Biochemist: The target is a DUF2293 domain-containing protein from an unclassified Bartonella.

Target sequence: MTTKRNETHSKILTKLFPAIPFIDAEAIKEAVTAKHLRKFPPSIAIWLAAIAYIRHSYTDYDQLRDDGYDRDSALHFVRDSINETLTIWRSSRYLEDDEEQQLI

Starting minibinder: SKSALEELLEELEEQLEELEEEIEELKEEVEKSGSAALKRLLEDYEDDYEDLKDEMKFVRKEIEREAEEQ

This is the structural model for those sequences.
Amino acid sequence: MTTKRNETHSKILTKLFPAIPFIDAEAIKEAVTAKHLRKFPPSIAIWLAAIAYIRHSYTDYDQLRDDGYDRDSALHFVRDSINETLTIWRSSRYLEDDEEQQLI
Amino acid sequence: SKSALEELLEELEEQLEELEEEIEELKEEVEKSGSAALKRLLEDYEDDYEDLKDEMKFVRKEIEREAEEQ
């Protein structure tokens, strides 16, 4: 039985990412059911799950971390790749620069 | 009265505190069991914790933009 929260997640996901492939959408809908995300406002939960999914699935983030880059450095290297995926999905929202996240 | 963004930020602050507690509990479970599945879950929680902090920075900037538009 699908809960009201799951229906809300699906609606938000489709609205945020109108061109997301089915396979990617299904993965994010599964990831967003994580226990620690259940308490977040649904739009926040979807965004967090989506960004984590893209980071691990469509960027070199994991390889950079394995090569010894810290999280902030790896994120700076892959931010454009994340935004490229968001563009392909026709996202209404993108990652923005932050002074604390600037590369040195 | 508070704006919608200020209410959201307060909710996210509460969620961040709860996530910290959940992370500490999960660390204890990982230490007890050594479970590879729990270690992966802990990594996901810690990544989401840091991503939530980034989201809170975004919300704070939006609050500042609203105030400047006043």
């Amino acid at each position: 039985m699908t809960t009201k929260r799951n229906e809300t997640h699906s609606k938000i996901l489709t609205k945020l990412f109108p061109a997301i492939p089915f396979i990617d959408a299904e993965a994010i809908k599964e990831a967003v059911t994580a226990k620690h995300l259940r308490k977040f406002p649904p739009s926040i939960a979807i965004w967090l799950a989506a960004i984590a999914y893209i980071r691990h699935s469509y960027t070199d983030y994991d390889q950079l971390r394995d090569d010894g880059y810290d999280r902030d450095s790896a994120l700076h290297f892959v931010r454009d790749s994340i935004n490229e995926t968001l563009t392909i999905w026709r996202s209404s929202r993108y990652l923005e620069d932050d002074e604390e996240q600037q590369l040195i | 009265s508070k704006s919608a963004l200020e209410e959201l930020l307060e909710e996210l602050e509460e969620q961040l505190e709860e996530l910290e507690e959940e992370i500490e509990e999960l660390k204890e479970e990982v230490e007890k069991s050594g479970s590879a599945a729990l270690k992966r879950l802990l990594e996901d929680y810690e990544d989401d914790y840091e991503d939530l902090k980034d989201e809170m920075k975004f919300v704070r900037k939006e609050i500042e933009r609203e105030a400047e538009e006043q």

Structural biologist: Nothing here is measured; structures and outcomes alike are computed predictions.

Biochemist: The first trial puts leucine in place of Asp48, tyrosine in place of Glu50 and histidine in place of Glu55, in the binder's second helix. How does affinity compare?

Structural biologist: Predicted affinity is higher, so this becomes the parent. Leu48 gives up a hydrogen bond to target His36 but packs against it and the target's own Leu48. Position 50 moves from target Arg71 to Leu75, and His55 replaces a salt bridge to target Arg93 with a hydrogen bond. Added nonpolar contact may help, but the binder also shifts, and no mutation can be credited alone.

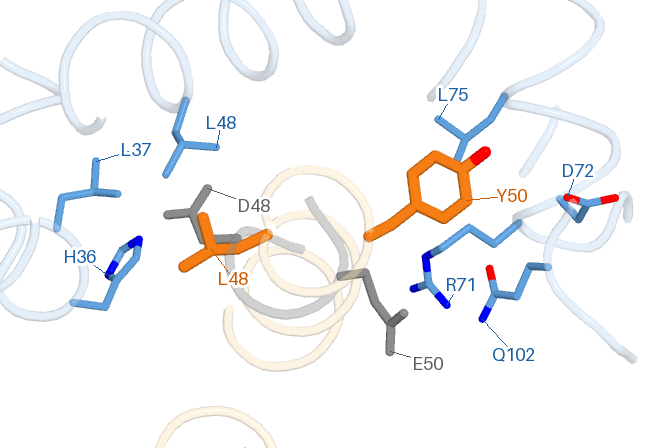
Leucine and tyrosine in place of Asp48 and Glu50 near target His36, Leu48, Arg71 and Leu75, with old side chains gray, new ones orange and target residues blue. In every panel, a dashed line is a polar contact in that particular model; the description keeps to bonds found in a majority of the models.

Biochemist: Consider methionine in place of first-helix Gln15, with leucines in place of Glu46 and Lys61. Does binding change?

Structural biologist: Predicted binding is preserved, and the parent stays. Met15 keeps target Phe40 but leaves Lys39. The leucines still touch target Arg71 and Glu96 without the old salt bridges, suggesting those are dispensable in this combination.

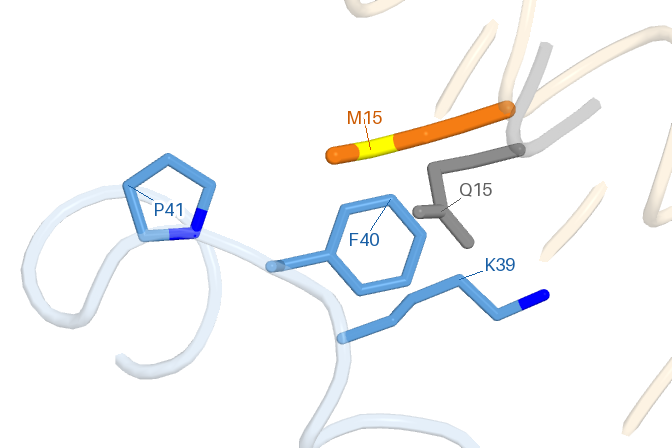
Methionine in place of Gln15, near target Lys39, Phe40 and Pro41.

Biochemist: What does serine in place of Asp47 do to the complex?

Structural biologist: It weakens it greatly in the prediction. Asp47 pairs with target Arg55 and Arg71 and hydrogen-bonds to Tyr61. The shorter serine hardly reaches any of them.

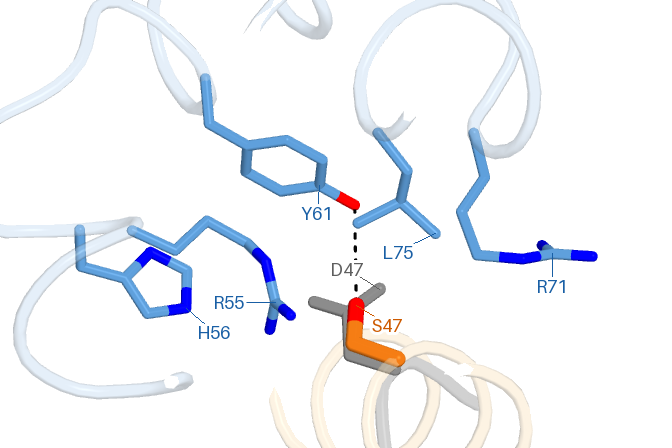
Serine in place of Asp47, near target Arg55, Tyr61 and Arg71.

Biochemist: How does asparagine in place of Asp47 alter the interaction?

Structural biologist: The modelled interaction is greatly enhanced, giving a new parent. Asn47 loses both salt bridges but keeps the hydrogen bond to target Tyr61, while binder Tyr50 gains one to target Arg79. Given serine's result, reaching Tyr61 seems to matter more than carrying a charge.

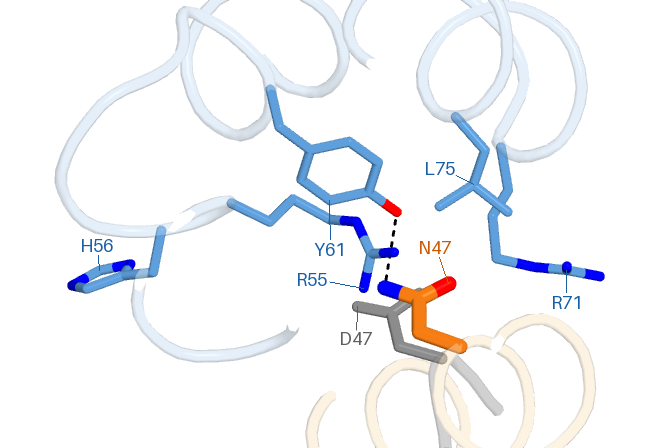
Asparagine in place of Asp47, near target Arg55, Tyr61 and Arg71.

Biochemist: How does affinity compare with serine in place of Lys61?

Structural biologist: Predicted affinity is lower. The salt bridge to target Glu96 goes, as do binder Asp54's contacts with that loop. Leucine still touched Glu96, so length may count more than charge.

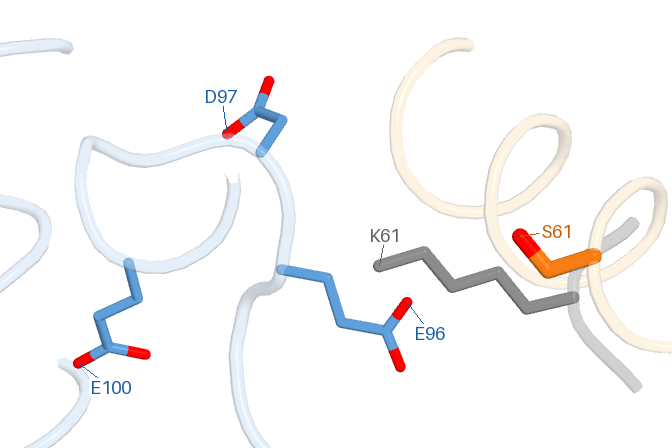
Serine in place of Lys61, near target Glu96 and Asp97.

Biochemist: Consider tyrosine in place of Arg40, in the second helix. What happens to binding?

Structural biologist: It lowers predicted binding. Arg40 only grazes target His56 and tyrosine finds no lasting partner, so the contacts don't explain the drop.

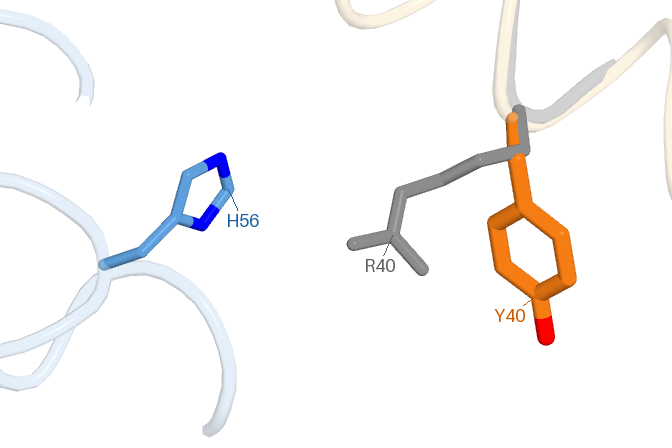
Tyrosine in place of Arg40, near target His56.

Biochemist: What does lysine in place of Leu12, in the first helix, do?

Structural biologist: The predicted complex is far weaker, with no reliable placement of the binder. Leu12 rests on target Phe40 and Ile44, a greasy patch that probably resists burying a charge.

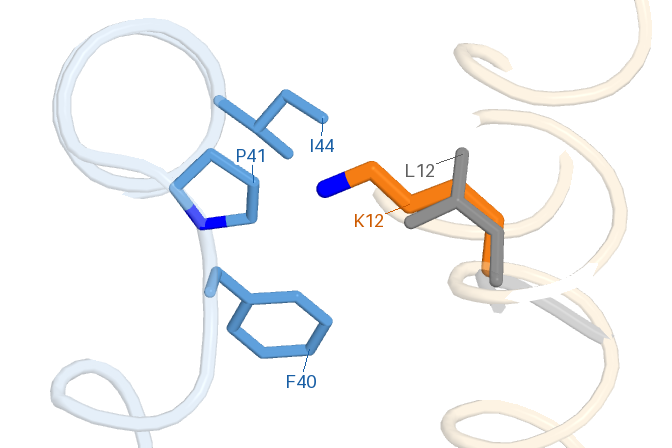
Lysine in place of Leu12, laid onto the parent's pose near target Phe40 and Ile44.

Biochemist: How does tyrosine in place of Phe58 alter the interaction?

Structural biologist: The modelled interaction is about the same, so the parent stands. Either ring lies against target Arg93 and Glu96, and the hydroxyl apparently adds little.

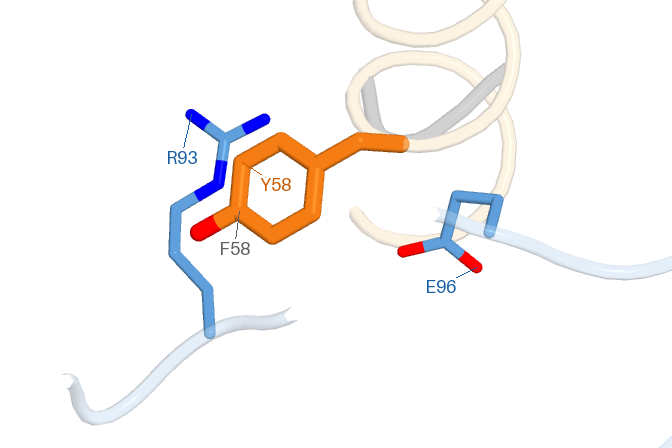
Tyrosine in place of Phe58, near target Arg93 and Glu96.

Biochemist: And affinity with methionine in place of Asp51?

Structural biologist: Predicted affinity is far lower, and the binding position becomes uncertain. Asp51 touches target Ile51 and forms a salt bridge with Arg55. Methionine is longer and cannot balance that charge, and either could be the cause.

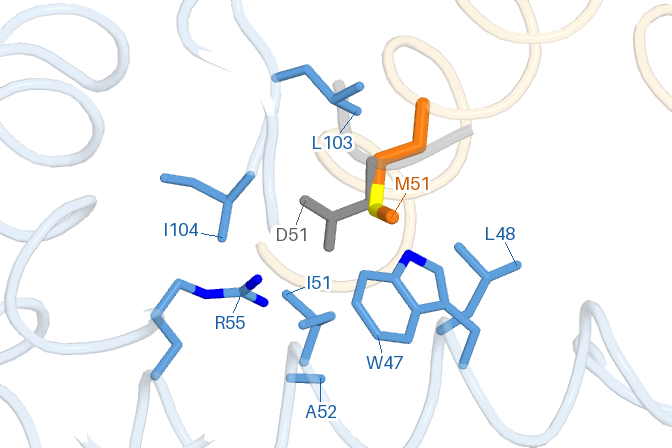
Methionine in place of Asp51, near target Ile51 and Arg55.

Biochemist: Consider methionine in place of Glu43. Is binding raised, lowered or preserved?

Structural biologist: It is lowered sharply in the prediction. Glu43 hydrogen-bonds to target Tyr61 and pairs with Arg65. Methionine merely brushes this polar patch, which suggests the carboxylate is what holds it.

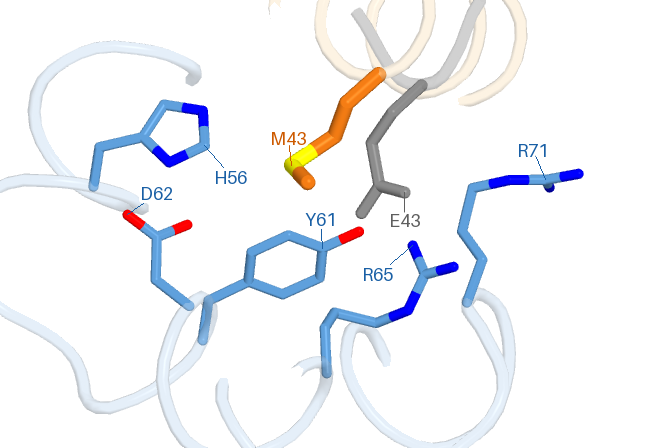
Methionine in place of Glu43, near target Tyr61, Asp62 and Arg65.

Biochemist: What does glutamine in place of Glu46 do to the complex?

Structural biologist: It strengthens the modelled complex and is carried forward. The salt bridge to target Arg71 becomes a hydrogen bond, and Gln46 adds another to the backbone of target Ile104. An amide can both donate and accept hydrogen bonds, which plausibly suits linking the two.

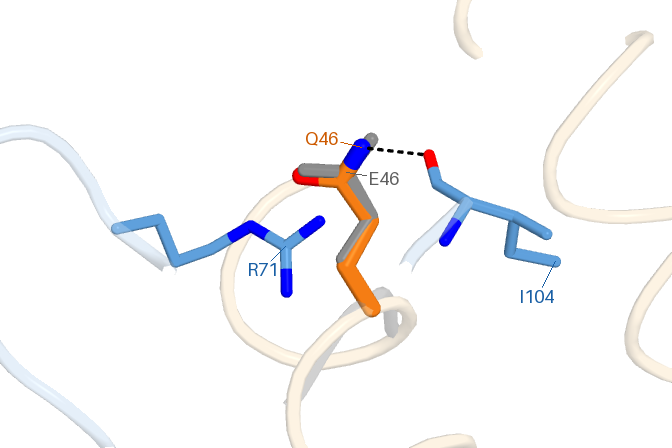
Glutamine in place of Glu46, near target Arg71 and Ile104.

Biochemist: How does valine in place of first-helix Ile23 alter the interaction?

Structural biologist: It leaves the predicted interaction essentially unaltered, and we keep the parent. Valine, one carbon smaller, still meets target Ile104.

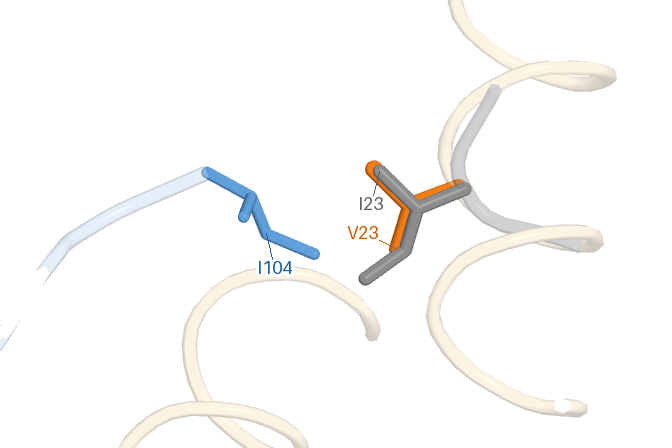
Valine in place of Ile23, near target Ile104.

Biochemist: Imagine threonine in place of Glu22, with arginines in place of Asp51 and Lys61. How does affinity compare?

Structural biologist: Predicted affinity is far lower, with no trustworthy binding arrangement. The original residues form salt bridges with target Lys39, Arg55 and Glu96, respectively. I suspect repulsion between binder Arg51 and target Arg55, but three simultaneous mutations can't establish that.

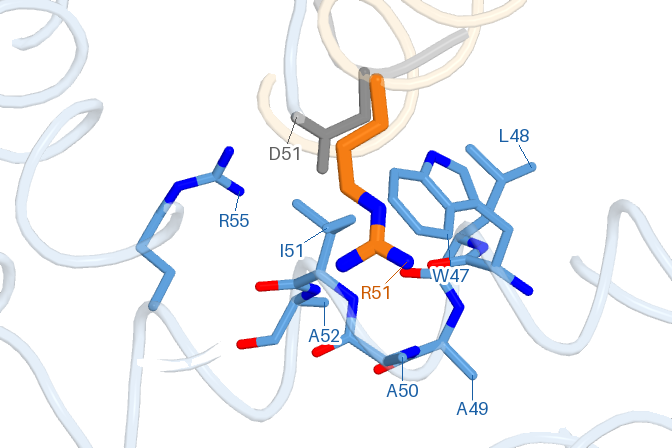
Arginine in place of Asp51, laid onto the parent's pose near target Ile51 and Arg55.

Biochemist: Consider arginine in place of Glu43. What happens to binding?

Structural biologist: Predicted binding falls steeply. Arg43 finds salt bridges with target Asp62 and Asp66, but loses Tyr61 and sits against the like-charged Arg65. As with methionine, losing the acid's partnerships is the likely cost.

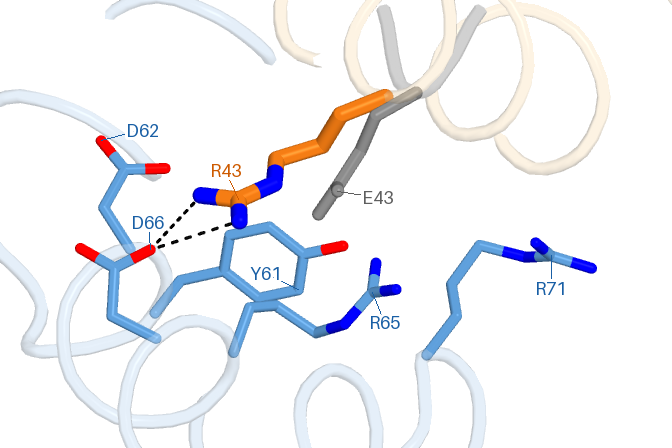
Arginine in place of Glu43, near target Tyr61, Asp62, Arg65 and Asp66.

Biochemist: What do leucine in place of Asp44, valine in place of Leu52 and tryptophan in place of Phe58 do together?

Structural biologist: Nothing notable to predicted strength, so the parent remains. Leu44 newly reaches target His36, Val52 touches target Leu48 as well as Phe40, and Trp58 keeps the phenylalanine's partners. The extra packing brings no net benefit.

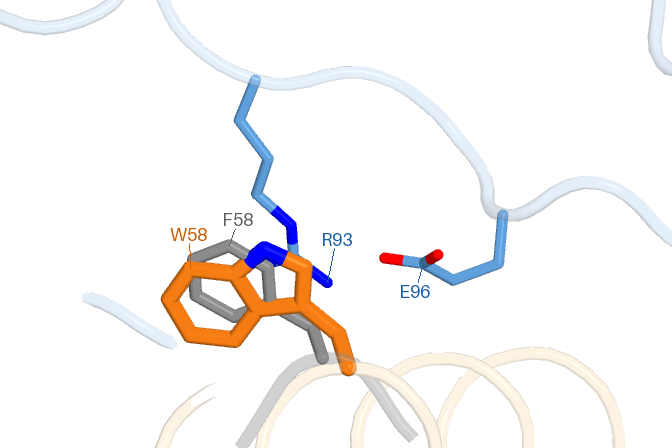
Tryptophan in place of Phe58, near target Arg93 and Glu96.

Biochemist: How do leucine in place of Lys27, threonine in place of Tyr50 and serine in place of Lys53 alter the interaction?

Structural biologist: The modelled interaction is greatly diminished, and the binder shifts. Tyr50 lies against target Leu75, Gln101 and Leu103 and hydrogen-bonds to Arg79 and Asp98; threonine keeps only Leu75. Position 27 loses its hydrogen bond to the target's Ile104 backbone, while Lys53 had little contact to lose. Removing the tyrosine probably costs most, though it isn't tested alone.

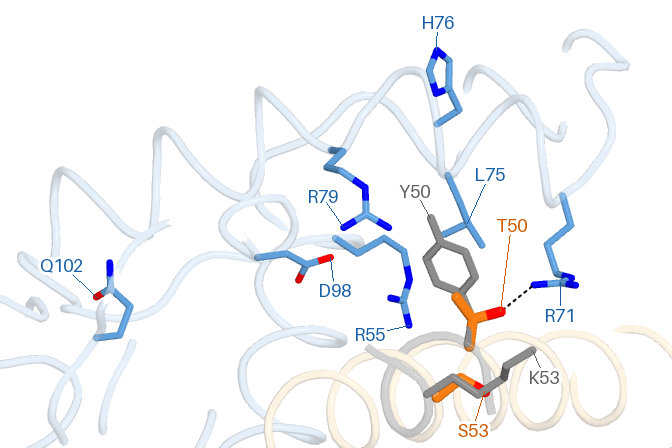
Threonine and serine in place of Tyr50 and Lys53, near target Leu75, Arg79, Asp98 and Gln102.

Biochemist: Which design is best overall?

Structural biologist: The one carrying Gln46, Asn47, Leu48, Tyr50 and His55. It is predicted to bind far better than the start, with a confidently modelled interface.

Final sequence: SKSALEELLEELEEQLEELEEEIEELKEEVEKSGSAALKRLLEDYQNLYYDLKDHMKFVRKEIEREAEEQ

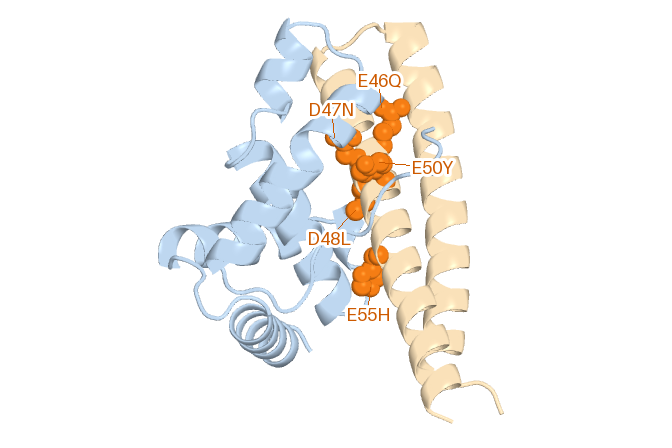
The final complex, with the target pale blue, the binder pale orange and side chains that differ from the start as orange spheres.

Biochemist: So what does this target want from a binder?

Structural biologist: The predictions favor a second helix that meets the target's arginines with both acids and amides: Glu43 for target Tyr61 and Arg65, Asp51 for Arg55, Asn47 for Tyr61, and Gln46 between Arg71 and Ile104. They favor nonpolar Leu12 by target Phe40 and Ile44, and a side chain at 61 long enough to reach target Glu96. Leu48, Tyr50 and His55 are supported as a group, while 58 tolerates different aromatic rings and 23 a smaller valine.

They argue against lysine at 12, tyrosine at 40, serine at 47 or 61, replacing the acids at 43 and 51, and probably shrinking Tyr50.